The starting design is a nanobody modelled against Gmk from Clostridia, with its binding loops (CDRs) and part of its framework resting on the target's C-terminal end and nearby loops.

Target sequence: MDKIVCLVGESGSGKSTITELLEKEGYNYIQSYTTRKPRFEGEKGHIFIGDSNIAYINGTISKNELTSDVIAYTFFNGNHYWATKEQYQGKGISVYIIDPSGVKYLKEKVTDAETVVIYLKCDKEVRLLRMLKERDPKAVRDRLKNDREVFKIIQCDYVVDSNRKVEEILEDVKSIIGGEIFSIE

Starting nanobody: EVQLVESGGGLVQAGGSLRLFCAASGFTVSDYITAWLRQAPGKRREWVAMIQPLGSTNYADSVKDRFTISRDNAKNTVSLQMNSLKPEDTAIYFCAAAPLRARERTGIELHWGQGTQVTVSS

The two are predicted to dock like this:
Amino acid sequence: MDKIVCLVGESGSGKSTITELLEKEGYNYIQSYTTRKPRFEGEKGHIFIGDSNIAYINGTISKNELTSDVIAYTFFNGNHYWATKEQYQGKGISVYIIDPSGVKYLKEKVTDAETVVIYLKCDKEVRLLRMLKERDPKAVRDRLKNDREVFKIIQCDYVVDSNRKVEEILEDVKSIIGGEIFSIE
Amino acid sequence: EVQLVESGGGLVQAGGSLRLFCAASGFTVSDYITAWLRQAPGKRREWVAMIQPLGSTNYADSVKDRFTISRDNAKNTVSLQMNSLKPEDTAIYFCAAAPLRARERTGIELHWGQGTQVTVSS
């Protein structure tokens, strides 16, 4: 059975960095489709779809944009984000960055793969410092304010302390993945 | 046909060392996540060490800094160096392997060895 490892965490928690490192090690990465425009040329992490090419009504996505069932969907800050079954089916172990609001829907739609939800828990102060290296102070404040609402309730199977160095976080994430792969009943 | 065969188990005194070997056939170990697991009498099987295709390693907290997993690609083997052994390390040790990607819609196919006994006396 395929497995989906969902990474959940506030902005600046390291989820994108961990996902990139896992992809380099051979894990399948589920990139969300989005109507959001790239913030800069060459932005990674999403499959950017223009607004004019998306019709999302009652769970239906335009045939020109998608050809399969939606497994995750969220509307955030004026933009649509979603993923589809073909992104994980037959691919073994997949990694997916998802917001807390999407976890319930994902678990309801995905019946042919097991899901594991890992919350990367990081102090606001550490996340602030990490984000300021890449973003202006206003954008950072807007993200911190929004994250407070989005992350009020988090459904997860594991919590990983992401205040640490990337290598330590990655080690714990891999240990969780290994435990899920080799678990014995 | 895929096979994993463990060897190197035995009786050792507390504080001693032992090295386990896992010989793989039918697949290339460097394409797989390989792991050592153990099952003590009356307990559930637990993983203790694993090595990724690209060579990064992970350890259970209970064995960290005492056990070392390594891989010999030329011999297609994975080994577990166990140092500072304790009576609590007494168990049947299993070698296991999993691909990162499924070949079929049935998902990840796990391969298991038959196990080798390690007994640590006080």
């Amino acid at each position: 059975m395929d497995k989906i490892v969902c990474l959940v965490g506030e902005s600046g928690s390291g989820k994108s960095t961990i996902t990139e490192l896992l992809e380099k090690e051979g894990y399948n990465y589920i990139q969300s489709y989005t109507t959001r425009k790239p913030r800069f040329e060459g932005e990674k992490g999403h499959i950017f779809i223009g607004d004019s090419n998306i019709a999302y009504i009652n769970g239906t996505i335009s045939k020109n944009e998608l050809t399969s069932d939606v497994i995750a969907y969220t509307f955030f800050n004026g933009n649509h984000y979603w993923a589809t079954k073909e992104q994980y089916q037959g691919k073994g172990i997949s990694v997916y960055i998802i917001d807390p609001s999407g976890v319930k829907y994902l678990k309801e739609k995905v019946t042919d793969a097991e899901t594991v939800v890992i919350y990367l828990k990081c102090d606001k102060e550490v996340r602030l410092l990490r984000m300021l290296k890449e973003r202006d102070p206003k954008a950072v404040r807007d993200r911190l304010k929004n994250d407070r609402e989005v992350f009020k309730i988090i459904q997860c199977d594991y919590v990983v302390d992401s205040n640490r160095k990337v290598e330590e976080i990655l080690e714990d994430v891999k240990s969780i993945i290994g435990g899920e792969i080799f678990s014995i009943e | 046909e895929v096979q994993l065969v463990e060897s190197g188990g035995g009786l050792v005194q507390a504080g001693g060392s032992l090295r386990l070997f896992c010989a793989a056939s039918g697949f290339t170990v460097s394409d797989y996540i390989t792991a050592w697991l153990r099952q003590a009498p009356g307990k559930r099987r637990e993983w203790v060490a694993m090595i990724q295709p690209l060579g990064s390693t992970n350890y259970a907290d209970s064995v960290k800094d005492r056990f070392t997993i390594s891989r010999d690609n030329a011999k297609n083997t994975v080994s577990l160096q166990m140092n500072s052994l304790k009576p609590e390390d007494t168990a049947i040790y299993f070698c296991a392997a999993a691909p990162l990607r499924a070949r079929e819609r049935t998902g990840i196919e796990l391969h298991w060895g038959q196990g080798t006994q390690v007994t640590v006396s006080s």

Numbering runs sequentially along each chain, without an antibody scheme. Binder residues Ile33, Ala35, Leu37, Ala96, Ala98 and Leu110 surround target Phe182. CDR2 makes hydrogen bonds to target Glu25, Tyr27, Glu171 and Lys174, while CDR3 reaches target Gly26 to Asn28, Gly92 and Ile93.

Each nanobody mutant is ranked against the current lead, initially the starting design. All structures and effects come from a predictive model, and real binding may differ.

What does p.Ile33Leu do in CDR1? It is predicted to be damaging. Ile33 rests against target Phe182, whereas the leucine mutant cannot be placed reliably, so its contacts offer no explanation. The starting design stays.

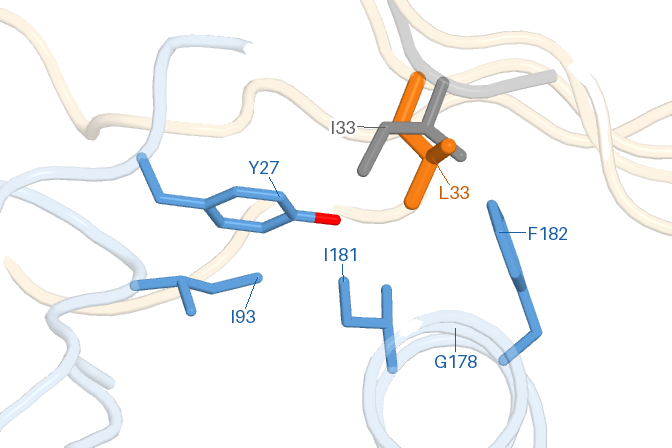
The p.Ile33Leu site beside target Ile181 and Phe182, with the old side chain gray, the new one orange and target residues blue. In every panel, a dashed line is a polar contact in that particular model; the discussion ignores those that don't recur across predictions.

How do p.Arg101Asp and p.Ala102Tyr fare together in CDR3? The pair is predicted to be severely damaging and is dropped. Arg101 lies against target Asn28, and Ala102 skims the target loop around Lys91. The mutant has no dependable pose, and the charge reversal cannot be separated from the added bulk.

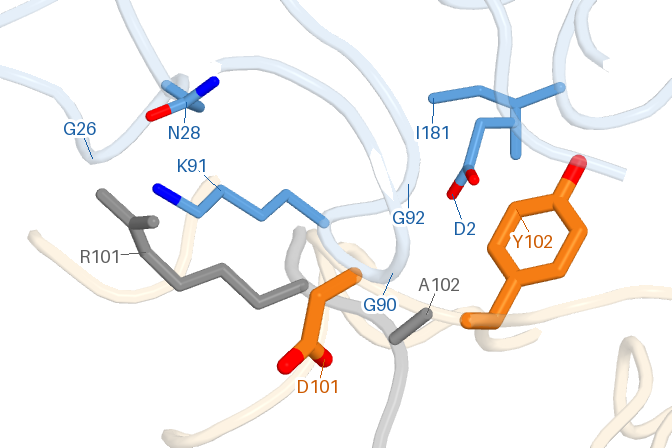
Mutations p.Arg101Asp and p.Ala102Tyr near target Asn28 and Lys91.

Does p.Asn58Thr matter in CDR2? It is predicted to be tolerated, ranking about level, so Asn58 stays. Asparagine hydrogen-bonds to the backbone of target Glu171 and leans on target Lys174. Threonine only grazes this helix, suggesting that a small polar residue can suffice here.

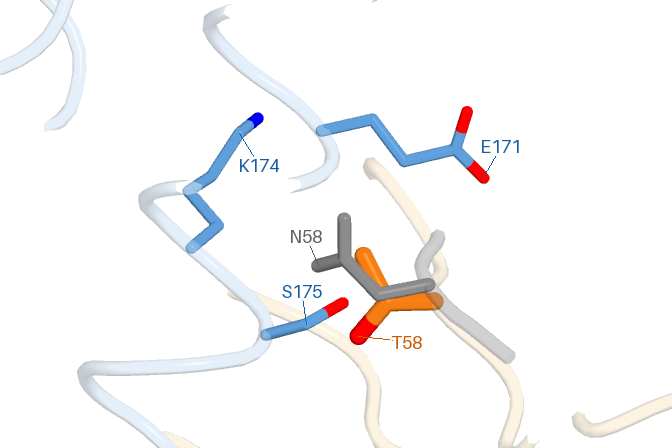
The p.Asn58Thr site with target Glu171, Lys174 and Ser175.

What follows from p.Arg101Leu alone? The prediction is a damaging effect, and arginine is retained. Arg101 contacts target Asn28, but with leucine the nanobody's placement becomes uncertain. This loop may suit a long polar side chain better than a hydrophobic one.

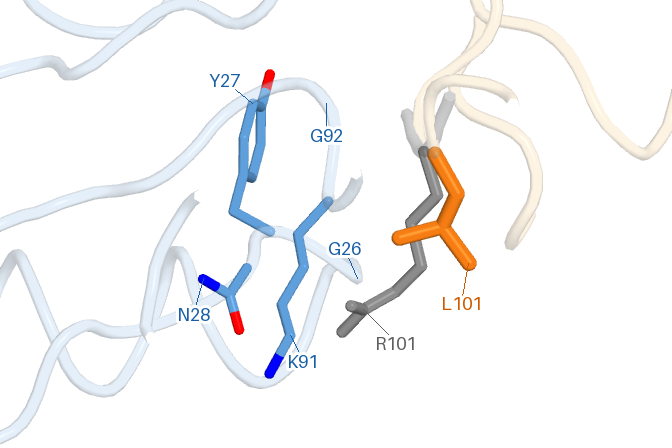
Mutation p.Arg101Leu beside target Gly26, Tyr27 and Asn28.

How does p.Leu110Thr in CDR3 compare? It is predicted to be advantageous, and this mutant becomes the current lead. Both side chains touch target Phe182, but binder Trp112 now reaches that ring too, while binder Thr106 loses a backbone hydrogen bond to target Met1. The smaller threonine may let its neighbours settle around the ring.

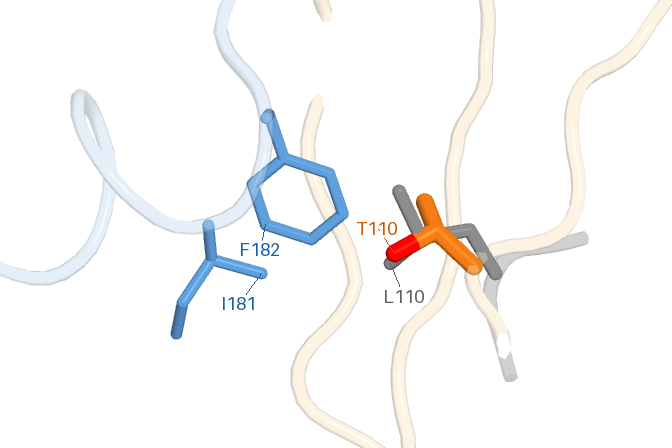
The p.Leu110Thr site with target Ile181 and Phe182.

What happens when CDR3 takes p.Ala96Leu and p.Arg101Tyr? Together they are predicted to be highly damaging, and neither is kept. In the current lead, Ala96 touches target Phe182, while Arg101 hydrogen-bonds to the backbone of target Gly26 and Tyr27. No reliable pose emerges for the mutant. Crowding the ring or losing arginine's bonds could each contribute.

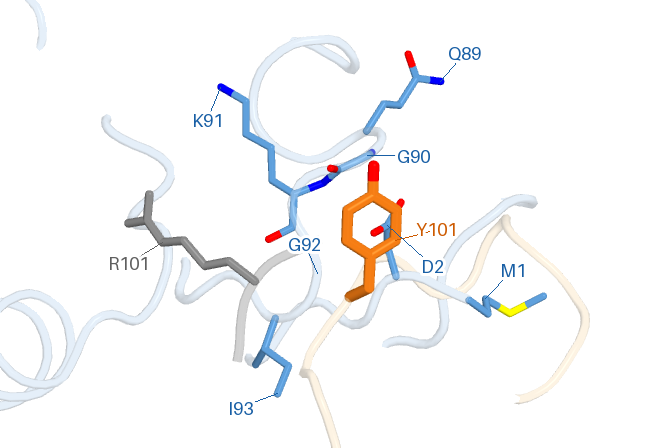
Mutation p.Arg101Tyr, overlaid on the earlier design's pose, near target Gly90, Lys91 and Gly92.

What is the effect of p.Ala98His in CDR3? The mutation is predicted to be advantageous and joins the current lead. Alanine meets only target Phe182, whereas histidine also reaches target Ile93 and Ile181. Its ring plausibly fills spare room over this hydrophobic patch. Binder Ile108 meanwhile gives up target Ile93 and trades a backbone hydrogen bond to target Met1 for packing.

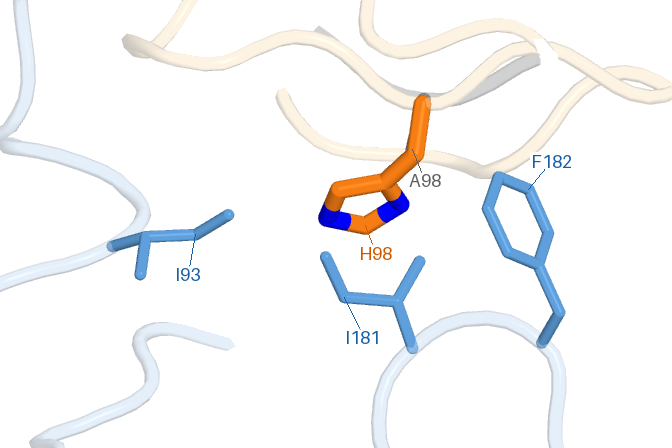
The p.Ala98His site among target Ile93, Ile181 and Phe182.

Where does p.Ile33Leu rank when combined with p.Pro53Ile in CDR2? This pair is predicted to be advantageous, and both mutations are carried forward. Leu33 keeps the contact with target Phe182. Pro53 had no stable partner, while Ile53 brushes target Glu25, to which binder Leu54 gains a backbone hydrogen bond. Binder Leu100 loses its backbone bond to target Ile93. Removing proline may let CDR2 adjust, but credit cannot be assigned, since p.Ile33Leu was tried alone only in a different background.

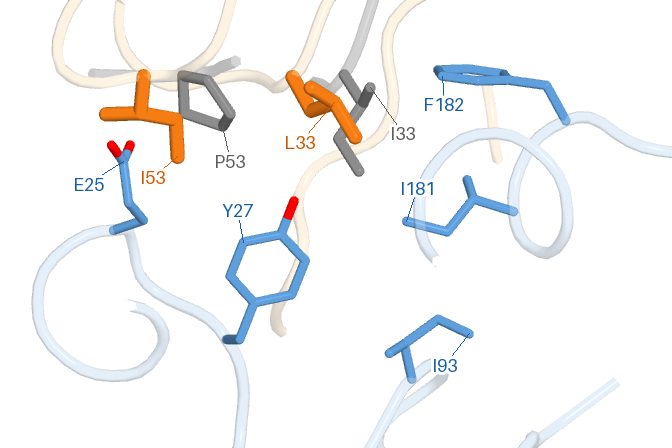
Mutations p.Ile33Leu and p.Pro53Ile with target Glu25, Tyr27 and Phe182.

What about p.Asn58Glu with p.Ile108Phe in CDR3? A strongly damaging result is predicted, leaving the current lead unchanged. Asn58 now hydrogen-bonds to target Ser175 and the backbone of target Glu171, and glutamate exchanges these bonds for a salt bridge to target Lys174. Phe108 retains contact with target Lys91 and Gly92 and adds target Gly90, while binder Leu54 loses its backbone bond. The new contacts apparently do not compensate, though either mutation could be responsible.

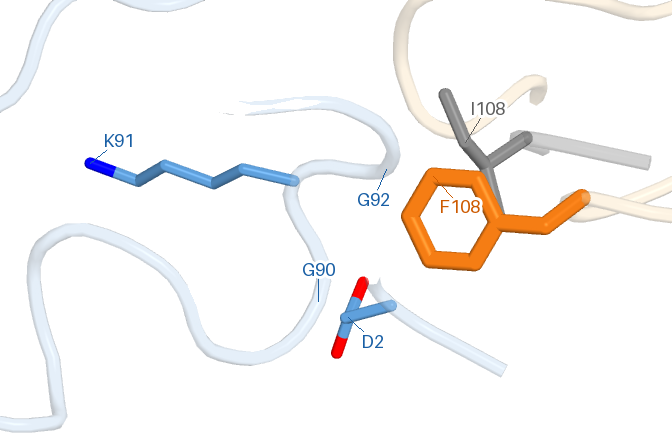
The p.Ile108Phe site beside target Gly90, Lys91 and Gly92.

How does the design respond to p.Asn58Tyr? It is predicted to be severely damaging and is set aside. Tyrosine lies against target Glu171 and hydrogen-bonds to target Lys174, but asparagine's bonds disappear. Binder Trp47 and Met50 also lose target Ser175, suggesting that the bulky ring disturbs the fit along the helix.

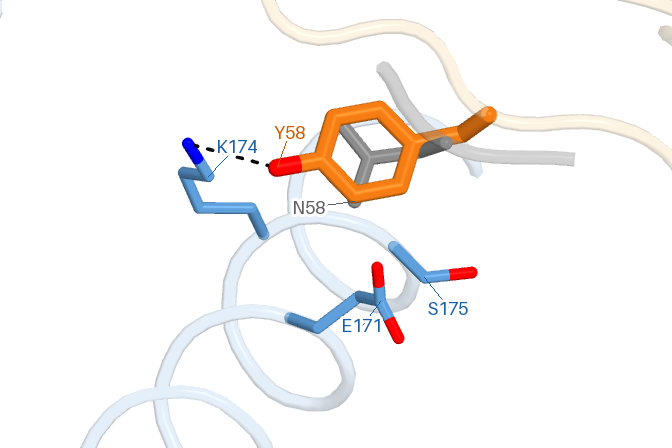
Mutation p.Asn58Tyr with target Glu171, Lys174 and Ser175.

Does p.Leu54Ile make a difference in CDR2? It is predicted to be very damaging, so leucine remains. Both isomers rest on target Glu25, but the mutant lacks the backbone hydrogen bond to it, and binder Asn58 loses its bond to target Ser175. Branching closer to the backbone may shift the loop, at a cost that contacts gained elsewhere do not repay.

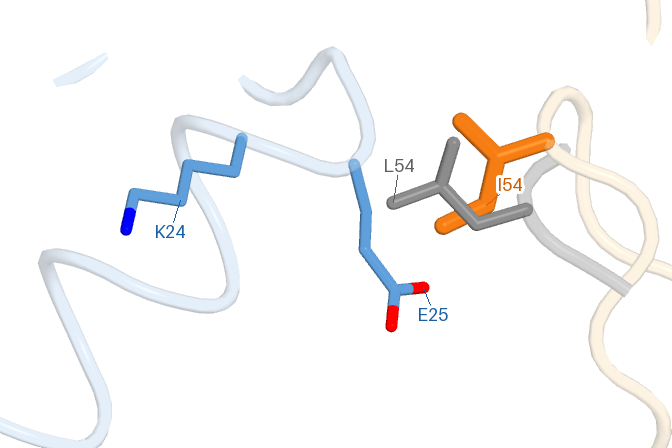
The p.Leu54Ile site near target Lys24 and Glu25.

What comes of p.Gln52Leu in the same loop? The predicted effect is highly damaging, and glutamine stays. Gln52 hydrogen-bonds to target Tyr27 and lies against target Lys174. Leucine's side chain cannot make that bond, which may be why the mutant has no convincing placement.

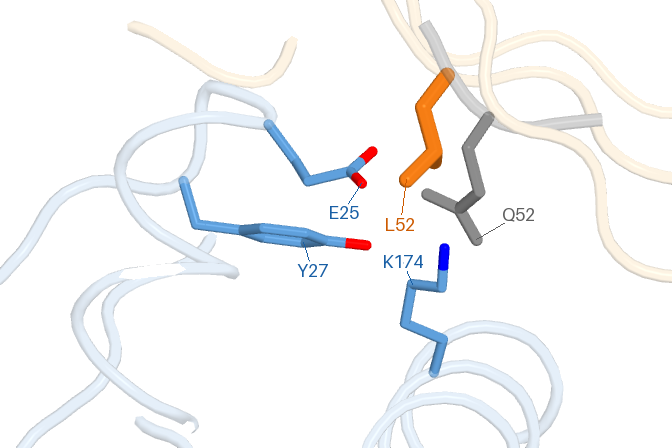
Mutation p.Gln52Leu beside target Tyr27 and Lys174.

How does p.Ile53Tyr perform? This mutation is predicted to be strongly damaging and is discarded. Either side chain only skims target Glu25, so direct contacts explain little. Binder Leu54 loses its backbone bond to that residue and binder Asn58 its bond to target Ser175, hinting that the ring rearranges CDR2.

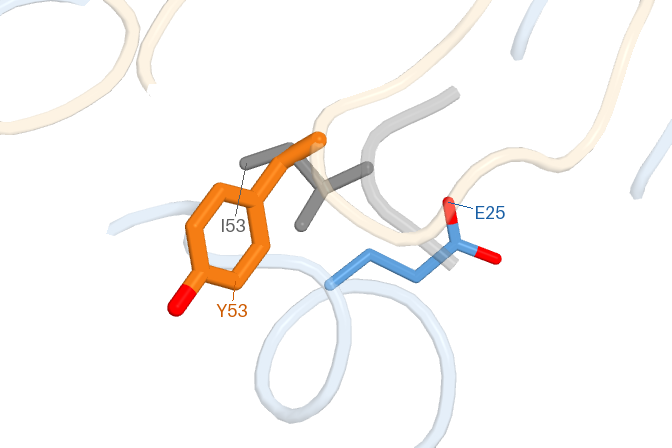
The p.Ile53Tyr site with target Glu25.

What results from pairing p.Asn58Arg with p.Thr110Tyr? The combination is predicted to be severely damaging, and the current lead stands. Arg58 touches target Glu171 without asparagine's hydrogen bonds. Tyr110 gives up threonine's contact with target Phe182 and merely grazes target Ile181 and Ile184. Binder Gln52 also loses its bond to target Tyr27. Either larger residue might unsettle the interface.

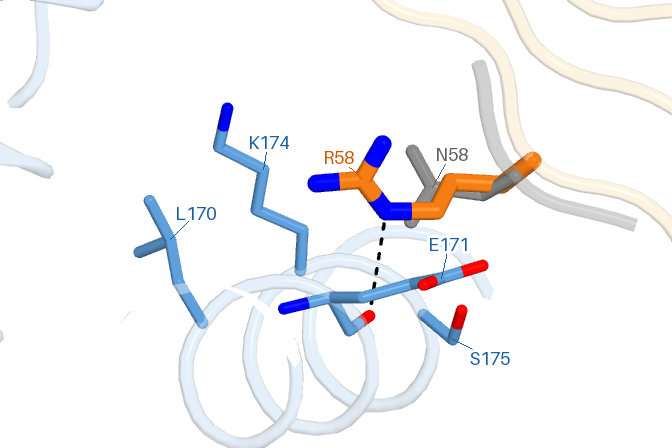
Mutation p.Asn58Arg near target Glu171, Lys174 and Ser175.

And p.Ile53Trp together with p.His98Ala? These are predicted to be very damaging as a pair, so neither is adopted. Trp53 rests on target Gly26, where isoleucine only brushed target Glu25, and Ala98 keeps target Phe182 but loses target Ile181. Binder Leu54's backbone bond disappears again. The earlier single mutants at these positions suggest that both mutations could contribute.

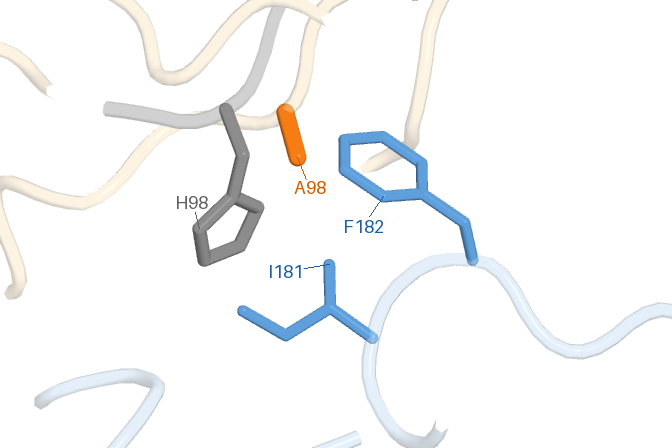
The p.His98Ala site with target Ile181 and Phe182.

What does p.Ala102Leu change in CDR3? It is predicted to be tolerated, with an essentially neutral effect, and alanine is kept. Ala102 hardly reaches target Gly90, and leucine adds only a glancing contact with target Lys91, consistent with a position at the rim of the interface.

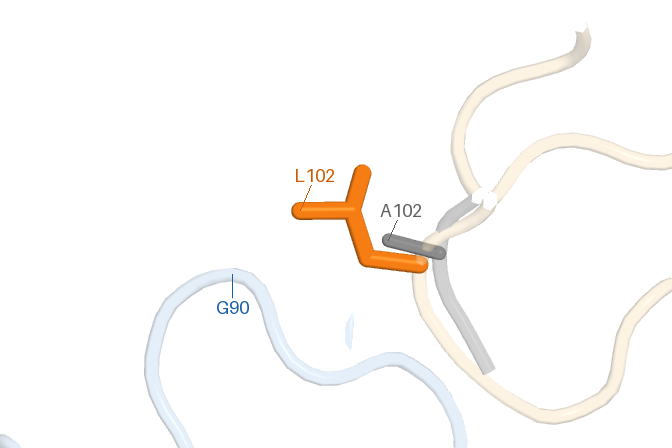
Mutation p.Ala102Leu beside target Gly90.

How does p.Gln52Lys turn out? It is predicted to be highly damaging and is not retained. Glutamine bonds to target Tyr27 and touches target Lys174, whereas the lysine mutant cannot be positioned with confidence. Lysine cannot accept a hydrogen bond and would bring positive charge near the target's lysine, either of which might matter.

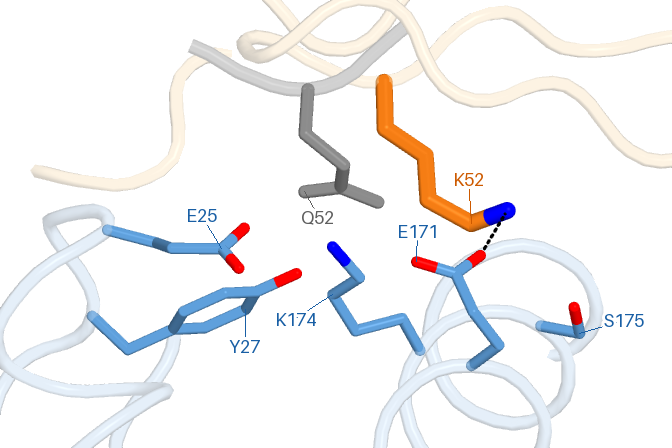
The p.Gln52Lys site with target Glu25, Tyr27 and Lys174.

The best design in the series carries p.Ile33Leu, p.Pro53Ile, p.Ala98His and p.Leu110Thr. It ranks far above the start in the predictions and has a confidently modelled interface.

Its sequence is: EVQLVESGGGLVQAGGSLRLFCAASGFTVSDYLTAWLRQAPGKRREWVAMIQILGSTNYADSVKDRFTISRDNAKNTVSLQMNSLKPEDTAIYFCAAHPLRARERTGIETHWGQGTQVTVSS

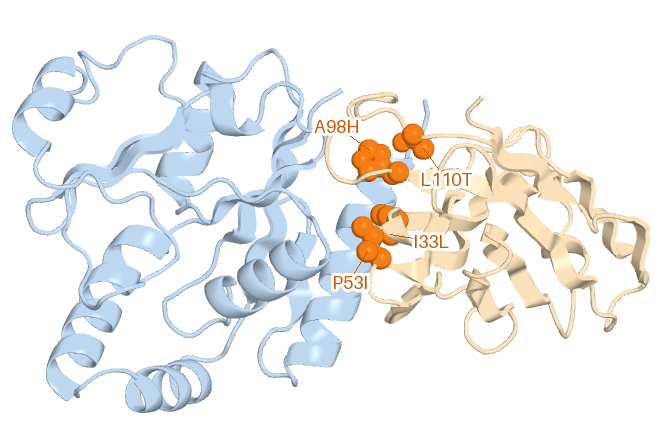
The whole final complex, with the target pale blue, the binder pale orange and side chains that differ from the start as orange spheres.

Against this target, the predictions favor a snug, largely hydrophobic pocket for target Phe182, built from binder Leu33, Ala35, Leu37, Met50, Ala96, His98, Thr110 and Trp112. Size preferences are local: histidine outranks alanine at binder position 98, while threonine outranks leucine at 110. Hydrophobic binder Leu100 and Ile108 cover the adjoining target loops.

In CDR2, they favor Gln52 bonding to target Tyr27, Ile53 beside a Leu54 whose backbone bonds to target Glu25, and a small polar residue at 58 facing the target helix. They disfavor leucine or lysine at binder position 52, tyrosine at 53 or 58, isoleucine at 54, and leucine in place of Arg101. Charged residues at 58 and bulky ones at 96, 108 or 110 are also suspect, though that evidence comes from paired mutations.